User: The target is a DUF669 domain-containing protein.

Target sequence: MSEENYNWNKFDKAVDVDEIKKDIKDAEDNSGDYPEIPDDTYEVSVAQMELKESKKGDPMLSIRYKIESGEYKGSLIFYNGVMQPNSQYVGLQIHNNDEMLRSLGVFEDDEVEFNGFKDYADLIMDIAEEVSDNDEYHYELEQTTNKKNKDFKDLKILKLLD

Starting antibody Fv, with each chain numbered sequentially: VH: EVQLVQSGAEVKKPGSSVKVSCKASGGNFRAARFSWVRQAPGQGLEWMGVILAVRGTTNYAQKFQGRVTITADESTSTAYMELSSLRSEDTAVYYCARLRRRYLGLDSWGQGTLVTVSS VL: NFMLTQPHSVSESPGKTVTISCTRSSGSIGSNSVQWYQQRPGSAPTTVIYENSKRPSGVPDRFSGSIDSSSNSASLTISGLKTEDEADYYCQSSESSVIPLVFGGGTKLTVL

This is the structural model for those sequences.
Amino acid sequence: MSEENYNWNKFDKAVDVDEIKKDIKDAEDNSGDYPEIPDDTYEVSVAQMELKESKKGDPMLSIRYKIESGEYKGSLIFYNGVMQPNSQYVGLQIHNNDEMLRSLGVFEDDEVEFNGFKDYADLIMDIAEEVSDNDEYHYELEQTTNKKNKDFKDLKILKLLD
Amino acid sequence: EVQLVQSGAEVKKPGSSVKVSCKASGGNFRAARFSWVRQAPGQGLEWMGVILAVRGTTNYAQKFQGRVTITADESTSTAYMELSSLRSEDTAVYYCARLRRRYLGLDSWGQGTLVTVSS
Amino acid sequence: NFMLTQPHSVSESPGKTVTISCTRSSGSIGSNSVQWYQQRPGSAPTTVIYENSKRPSGVPDRFSGSIDSSSNSASLTISGLKTEDEADYYCQSSESSVIPLVFGGGTKLTVL
């Protein structure tokens, strides 16, 4: 799919290498500090969500889920939905992020659509503002191990809890 | 595309309550927001409140706080608005409408329900 | 808290162009999207403009919307006026991403 019709006048201005290195190190430190969470279904809330850059500089939907009950209460589960503009798979990557965003229950399905990364960042920010640290938005989150790469976890919101 | 069909006209006495229904078809009822807007004879549109169906969370206009209750029933895809302690100035056409969260506007309207409050 | 002020009535001849204004009393008109609703006598309102200038499917392109930051107002423009355009028109906006909705007082359009 060769979709050249949306204009990214810029994803970045000139990149500050020192800032990028700091961001990479911060992400590595955070991931190294968290205990391994076994595959299961968890009651979670959204601690943080945003559109950010991946380690490789691609746009990425980043959601930090917090476990709210049981043995692992207080632990974090990270959703990292990268969207690689130069990949033939970017459409599927965006689709998967759309499905995650829809599952959070803030927007109707047809309100979640990709109209460029600036618009997508605004959409994500609107959802984040409503669900982050909000007791009205607790979810049943399923974690499973990816069959094709055992180092990756698949996350799915099963339902918005009452 | 969502279609909204409201319950029929009602005549009520002062001091009583009315409950108007709004059945939705099309779209995803759970994820939808339904707003209620009223219009007194010869007057403009007045926003009353909104519900997010899946959460049951509501926001009410201050004028109606304490008298209005908006609910949603997922099993029947129906939203409800109940107004209590009715007065003659509550005589109006009551509309339900789908609120689009993305831009905070109404895109589908019910046909309206006339509520007449008289002694 | 803000108000949206519309003229009480406007009139114009068939085939001509009319513009209905909607002035926001405080805060920027551009802070939140503006919608326009048409209400024919005895009927429910219908949406003719959303997100300042977008038309729902089925609304003719002779209906257009705009905002102007210098006058802090929104405008609904109807060109090629037809007798079926005779209706009340309401603008609407919101104060925050959560609520409430604010309606203008409405404008009666008469097509003479």
């Amino acid at each position: 799919m060769s979709e050249e019709n949306y204009n990214w006048n810029k994803f970045d201005k000139a990149v500050d290498v020192d800032e990028i290195k700091k961001d990479i190190k911060d992400a590595e430190d955070n991931s190294g500090d968290y205990p391994e969470i076994p595959d299961d279904t968890y009651e979670v809330s959204v601690a943080q969500m945003e559109l950010k850059e991946s380690k490789k500089g691609d746009p990425m939907l980043s959601i930090r889920y917090k476990i709210e009950s049981g043995e692992y209460k207080g632990s974090l589960i990270f959703y990292n939905g990268v969207m690689q503009p130069n990949s033939q798979y970017v459409g599927l990557q965006i689709h998967n992020n759309d499905e995650m965003l829809r599952s959070l229950g803030v927007f109707e399905d047809d309100e979640v659509e990709f109209n460029g990364f600036k618009d997508y960042a605004d959409l994500i920010m609107d959802i984040a503002e409503e669900v982050s640290d909000n007791d009205e938005y607790h979810y049943e989150l399923e974690q499973t191990t990816n069959k094709k790469n055992k180092d990756f976890k698949d996350l799915k919101i099963l339902k918005l809890l009452d | 595309e969502v279609q909204l069909v409201q319950s029929g006209a009602e005549v009520k006495k002062p001091g009583s309550s009315v409950k108007v229904s709004c059945k939705a078809s099309g779209g995803n009822f759970r994820a939808a927001r339904f707003s209620w807007v009223r219009q007194a004879p010869g007057q403009g549109l007045e926003w009353m409140g909104v519900i997010l169906a899946v959460r049951g969370t509501t926001n009410y206009a201050q004028k109606f706080q304490g008298r209005v209750t908006i609910t949603a029933d997922e099993s029947t895809s129906t939203a409800y608005m109940e107004l209590s302690s009715l007065r003659s100035e509550d005589t109006a056409v009551y509309y339900c409408a789908r609120l689009r969260r993305r831009y905070l506007g109404l895109d589908s309207w019910g046909q309206g329900t006339l509520v007449t409050v008289s002694s | 808290n803000f108000m949206l002020t519309q003229p009480h009535s406007v009139s114009e001849s068939p085939g001509k162009t009319v513009t209905i204004s909607c002035t926001r009393s405080s805060g920027s008109i551009g802070s939140n999207s503006v919608q326009w609703y048409q209400q024919r006598p005895g009927s429910a309102p219908t949406t003719v403009i959303y997100e300042n200038s977008k038309r729902p499917s089925g609304v003719p392109d002779r209906f257009s919307g705009s905002i102007d930051s210098s006058s802090n107002s929104a405008s609904l423009t109807i060109s090629g006026l037809k007798t079926e355009d005779e209706a009340d028109y309401y603008c609407q906006s919101s104060e925050s991403s959560v609520i409430p909705l604010v309606f203008g007082g409405g404008t009666k359009l008469t097509v003479l």

Every structure and outcome here is a prediction, and none comes from measurement.

The first step is VH R98N in CDR-H3, where the arginine lies against target E108 and forms a salt bridge with it. Is predicted binding impaired by the swap?

Reply: Yes, it is predicted to be severely impaired. The variant has no reliable bound position, so its contacts can't be described. Asparagine is shorter and neutral, which suggests that the interface depends on a positive charge reaching target E108. The starting design remains the current lead.

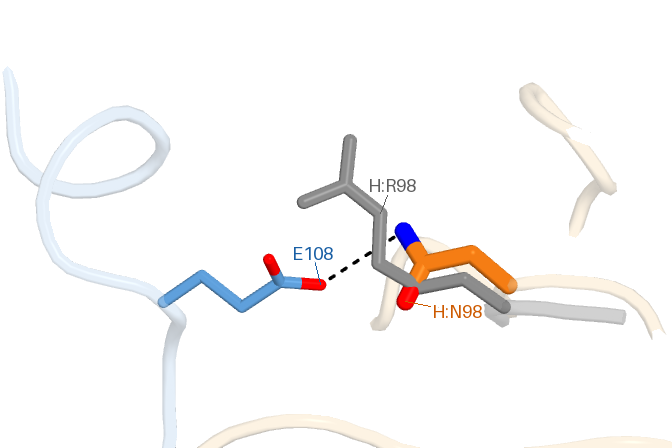
VH R98N is shown beside target E108, with the old side chain in gray, the new one in orange and the target in blue. Here and below, any dashes link polar atoms that lie close in one sampled model; some don't hold up in repeat predictions, and the text doesn't count them.

User: VH L52 in CDR-H2 only grazes target E130 and Y137. Is VH L52R expected to retain, exceed or fall short of the current lead's binding?

Reply: It is expected to retain it. The arginine rests against target Y137 and hydrogen-bonds to it and to the backbone of target G105, while VH R102 adds a hydrogen bond to the backbone of target E111. These extra contacts bring no clear benefit, perhaps because drawing a charged group out of water costs about as much as they return. The swap is not kept.

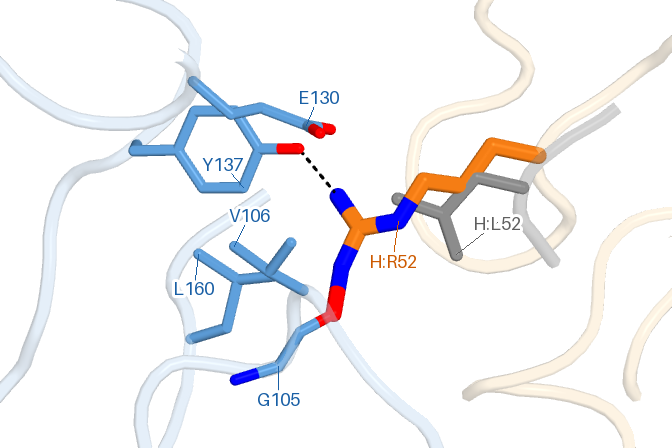
VH L52R is shown with target G105, V106, E130, Y137 and L160.

User: In the same loop, VH R55 leans on target E136 and hydrogen-bonds to the backbones of target E136 and L161. Which word fits the modelled binding of VH R55F, stronger or weaker?

Reply: Stronger, in the prediction. The phenylalanine settles against target V106 and Y137, and its backbone hydrogen-bonds to that tyrosine. Over in CDR-H3, VH R101 gains contact with target D126 and salt bridges to target D126 and E129. An uncharged side chain probably suits this partly hydrophobic patch better, though the more distant changes may contribute. This variant becomes the current lead.

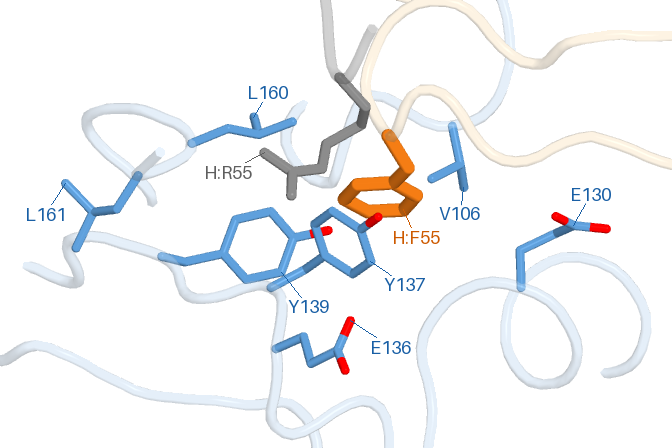
VH R55F is shown among target residues including V106, E136, Y137, L160 and L161.

User: Next is VH A31K/F55M/T57K. VH A31 in CDR-H1 touches target F107 and E108, VH F55 sits against target V106 and Y137, and VH T57 just brushes target Y137. Gain, loss or no change?

Reply: A gain in predicted binding. VH K31 forms a salt bridge with target D109, lies along target E108 and hydrogen-bonds to the backbone of the target's R102. VH M55 fits against target E136, Y137 and L160, and VH K57 pairs with target E136. Meanwhile, VH R101 loses its recent contacts with target D126 and E129.

Placing lysines beside acidic residues plausibly helps, but the swaps come together, so none can take the credit alone. All three go into the current lead.

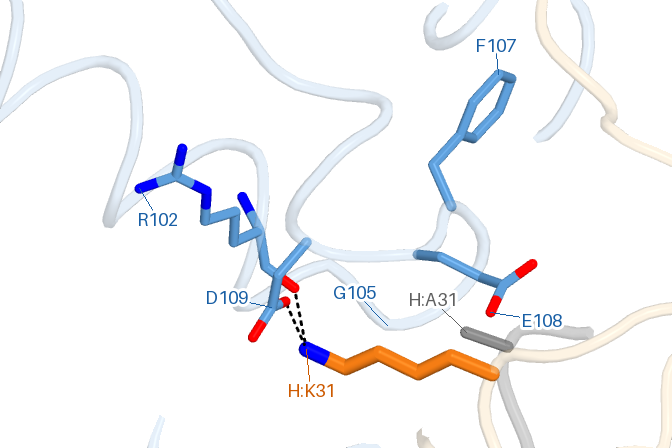
VH A31K is shown with target R102, G105, F107, E108 and D109.

User: With VH M55 now touching target E136, Y137 and L160, is VH M55V something I'd regret ordering?

Reply: Not really; computed binding is about unchanged. The shorter valine keeps only the contact with target L160, while VH L52 now rests against target Y137. That neighbour may compensate, or methionine's reach may simply be unnecessary. The current lead keeps VH M55.

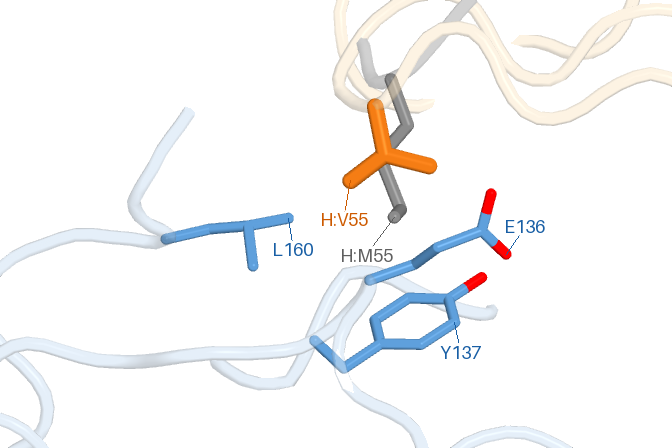
VH M55V is shown with target E136, Y137 and L160.

User: VH R30 has no lasting contact with the target. VH R101 touches target F107 and pairs with target E130. VH R102 lies against target E111 and L123 and holds target D119 through a salt bridge and a hydrogen bond to its backbone. Does VH R30Y/R101Y/R102N impair binding?

Reply: Yes, predicted binding is far worse. VH Y30 hydrogen-bonds to the backbone of target L160. VH Y101 contacts target V106 and F107 and hydrogen-bonds to target E130, while VH N102 touches target F107 and E111. Both CDR-H3 positions keep the hydrogen bonds their backbones make to target E111, but both lose their salt bridges. The missing charges are a likely cause, though the swaps can't be judged separately. None is kept.

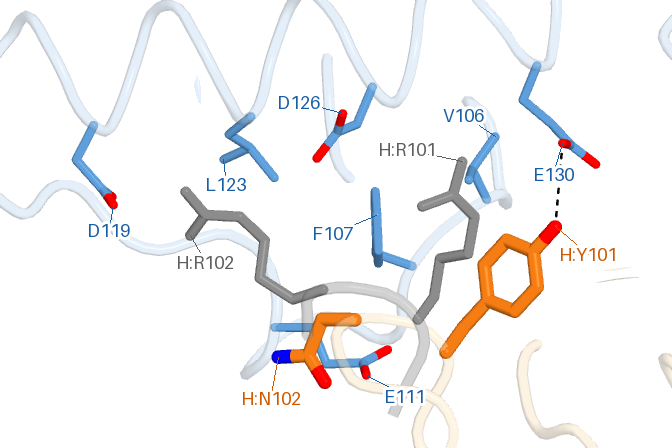
VH R101Y/R102N is shown with target V106, F107, E111, D119, L123, D126 and E130.

User: Take VH R102Y alone, replacing the arginine that engages target E111, D119 and L123. Does it retain, exceed or fall short of the current lead's binding?

Reply: It is predicted to fall far short, and no dependable bound arrangement emerges. Tyrosine offers bulk and a hydroxyl but cannot form a salt bridge with target D119, so size alone seems a poor substitute for arginine's charge and shape. VH R102 stays.

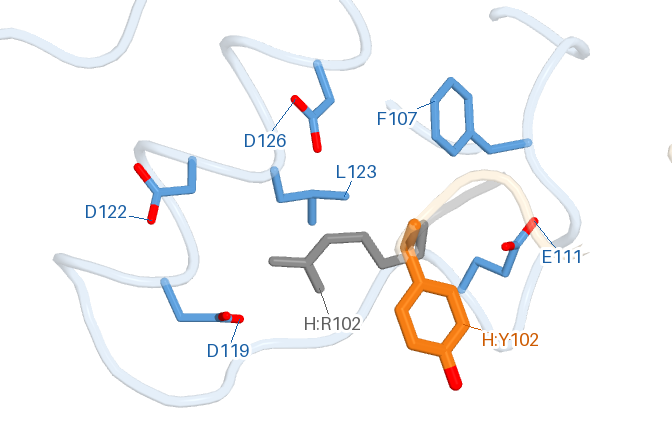
VH R102Y, laid onto the earlier design's pose, is shown with target F107, E111, D119, D122, L123 and D126.

User: VH R33 forms a salt bridge with target E130, VH K57 with target E136, and VH R100 with target E108, D110 and E111. Is VH R33N/K57V/R100H stronger or weaker?

Reply: Much weaker, by prediction, and the antibody can't be placed on the target with any certainty. Asparagine and valine are neutral, and histidine is mostly so at neutral pH. The variant probably gives up charge pairing in all three VH loops, though which loss matters most is unresolved. The current lead stands.

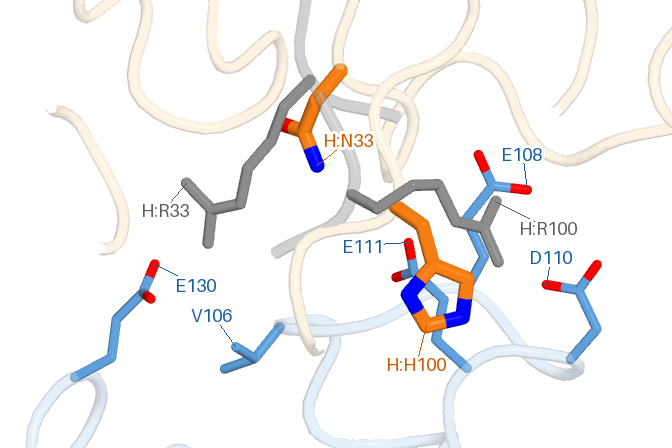
VH R33N/R100H is shown with target V106, E108, D110, E111 and E130.

User: VH K31 pairs with target D109, VH K57 with target E136, and VH R102 with target D119. Gain, loss or no change from VH K31T/K57R/R102N?

Reply: A large loss in computed binding, with no trustworthy complex to inspect. VH K57R preserves its charge, while the other two swaps remove theirs. VH R102N is a reasonable suspect given the result for tyrosine there, but this step doesn't isolate it. The swaps are set aside.

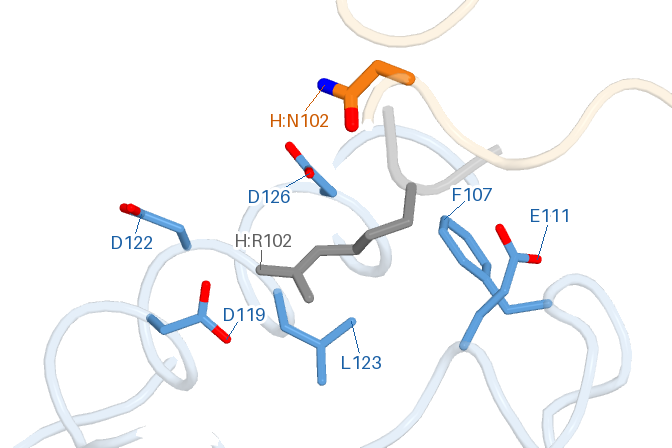
VH R102N, overlaid on the earlier design's pose, is shown with target F107, E111, D119, D122, L123 and D126.

User: Back to VH M55, which lies against target E136, Y137 and L160. Would I regret ordering VH M55H, binding-wise?

Reply: Not really; binding is expected to stay about the same. Histidine contacts only target Y137. Since methionine, valine and histidine fare alike, this position appears to accept quite different, largely uncharged side chains. Methionine remains in the current lead.

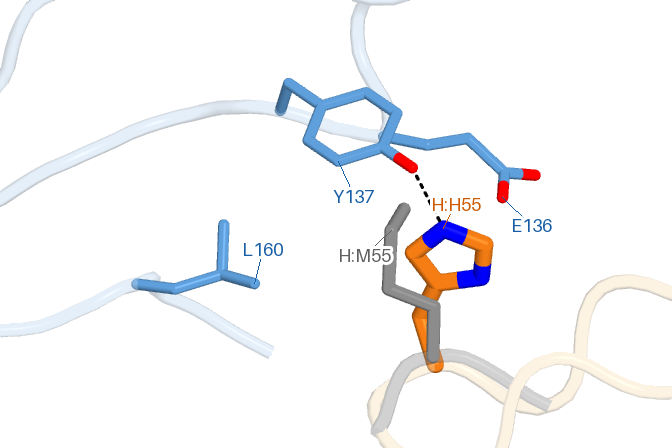
VH M55H is shown with target E136, Y137 and L160.

User: VH A32 in CDR-H1 hardly reaches target E108. Is binding impaired by VH A32R?

Reply: Not at all; it's predicted to be enhanced. The arginine extends along target E108 and forms a salt bridge with it, although VH R102 no longer presses against target E111. The likely benefit is a long, positive side chain reaching an acid that alanine could scarcely touch. VH A32R joins the current lead.

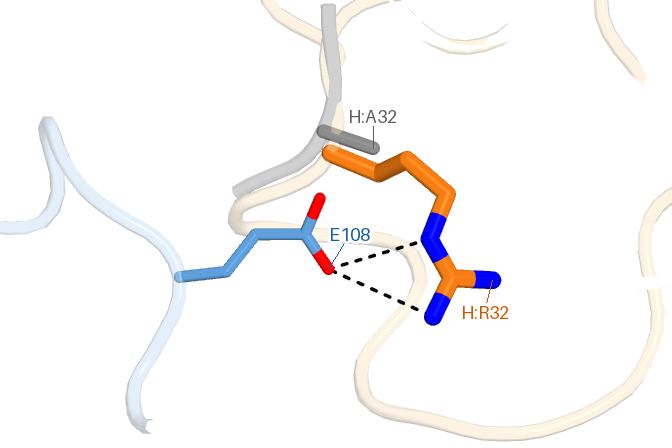
VH A32R is shown beside target E108.

User: VH L52 skims target V106, E130 and Y137, and VH R98 pairs with target E108. VH R102 now contacts target F107 and L123 and forms salt bridges with target D119 and D126. Does VH L52G/R98N/R102K retain, exceed or fall short of the current lead's binding?

Reply: It falls far short in the prediction, with no convincing binding mode. VH R98N is very damaging on its own in the starting design, so it could account for this. That leaves open whether glycine at VH 52 or lysine at VH 102 would be tolerated alone. Nothing is carried forward.

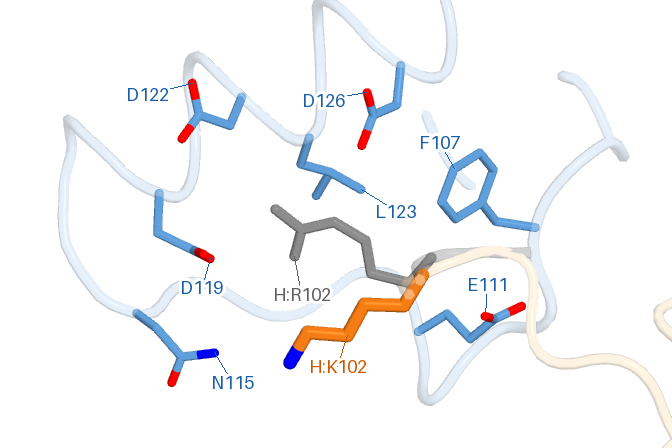
VH R102K, placed on the earlier design's pose, is shown with target residues including F107, E111, D119, L123 and D126.

User: VH K57 pairs with target E136 and hydrogen-bonds to target Y137. VH R98 and R100 both form salt bridges with target E108, and the latter also with target D110 and E111. Stronger or weaker for VH K57I/R98L/R100K?

Reply: Far weaker, as modelled. VH I57 touches target E136 and Y137 without the polar bonds, and VH L98 makes no persistent contact. VH K100 still touches target E111, but its only salt bridge is to target E108. VH R32 also loses its close fit against target E108, while VH R102 regains its fit against target E111. Thinner charge pairing probably explains the drop, though no single swap can be blamed. The current lead is unchanged.

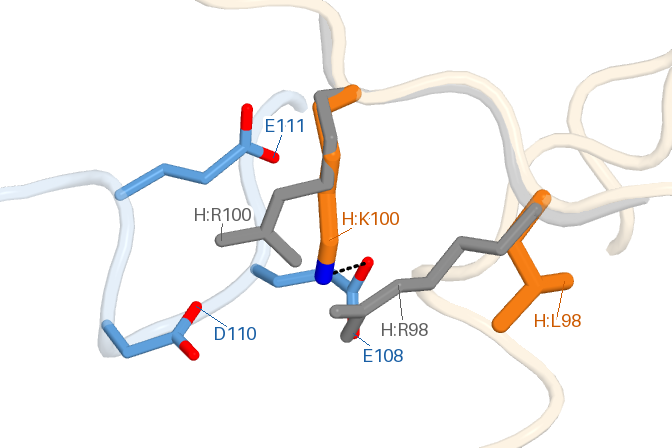
VH R98L/R100K is shown with target E108, D110 and E111.

User: VH R33 bonds to target E130 and the backbone of target V106. VH L52 lightly touches that area, and VH R100 pairs with target E108, D110 and E111. Gain, loss or no change from VH R33K/L52I/R100L?

Reply: A large predicted loss. VH K33 keeps the hydrogen bond to target V106 but loses the salt bridge, VH I52 has no stable contact, and VH L100 merely rests on target E111. VH R98 picks up a salt bridge to target D110, but VH V54 and M55 come away from target L160, and VH K57 fits less closely against target E136. The lost salt bridges and looser CDR-H2 may both contribute. These swaps are dropped.

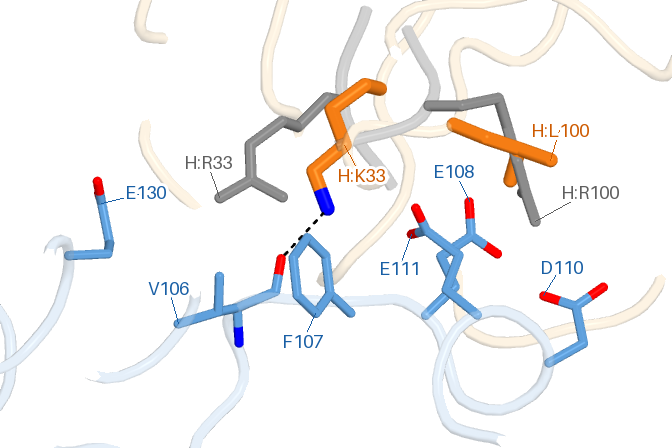
VH R33K/R100L is shown with target V106, F107, E108, D110, E111 and E130.

User: VH V54 in CDR-H2 sits against target L160. Is VH V54G an order I'd regret?

Reply: Not really; predicted binding is about equal. Glycine gives up that contact and only brushes target D162, which suggests that the valine contributes little. The current lead keeps VH V54.

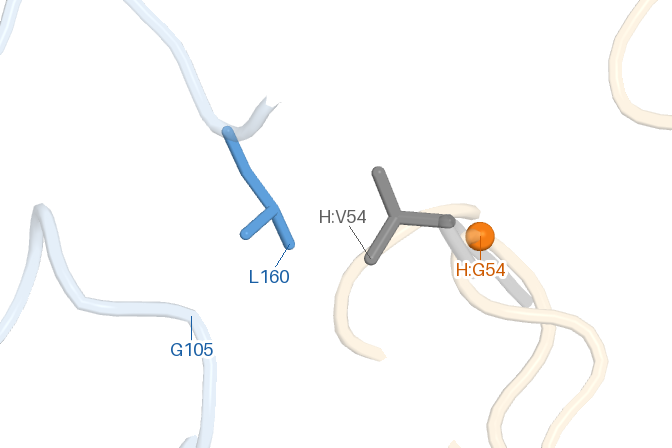
VH V54G is shown with target G105 and L160.

User: Which design comes out best overall?

Reply: The one carrying VH A31K/A32R/R55M/T57K, with VL unchanged. It is predicted to bind far better than the starting design, and its interface is modelled with confidence.

Its sequence: VH: EVQLVQSGAEVKKPGSSVKVSCKASGGNFRKRRFSWVRQAPGQGLEWMGVILAVMGKTNYAQKFQGRVTITADESTSTAYMELSSLRSEDTAVYYCARLRRRYLGLDSWGQGTLVTVSS VL: NFMLTQPHSVSESPGKTVTISCTRSSGSIGSNSVQWYQQRPGSAPTTVIYENSKRPSGVPDRFSGSIDSSSNSASLTISGLKTEDEADYYCQSSESSVIPLVFGGGTKLTVL

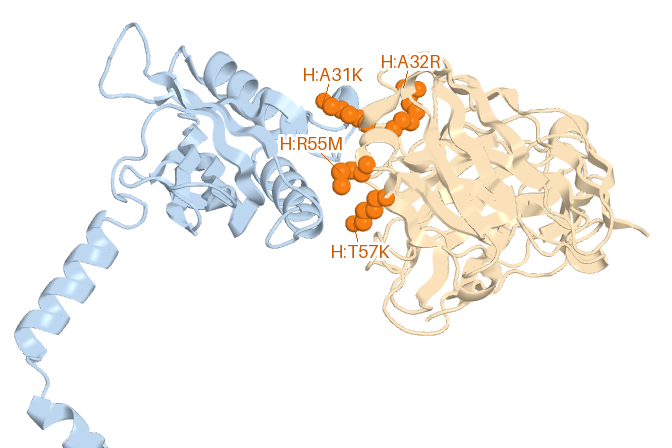
The whole final complex is shown with the target in pale blue, the binder in pale orange and the side chains that differ from the start as orange spheres.

User: What does this target want from a binder?

Reply: The predictions favor long, positive side chains that reach its acidic surface, with CDR-H3 arginines at the core. VH R98 and R100 cover target E108, D110 and E111. VH R101 reaches target E130, and VH R102 reaches target D119 and D126, with both also lying against target F107. The case is clearest for VH R98 and R102, where single swaps are very costly. For VH R100 and R101 it rests on combined swaps.

Around that core, the predictions favor arginine at VH 32 for target E108. With less direct support, they favor lysine at VH 31 for target D109, arginine at VH 33 for target E130, and lysine at VH 57 for target E136. VH 55, near target Y137 and L160, appears to suit a largely uncharged side chain of various shapes, while VH 52 and 54 each tolerate the single swap tried.

They argue against replacing the salt-bridging arginines with neutral residues, and against assuming that lysine will keep all of an arginine's contacts. They also discourage adding charge indiscriminately: arginine brings no predicted gain at VH 52 and does worse than phenylalanine at VH 55, and at neither position does it form a salt bridge.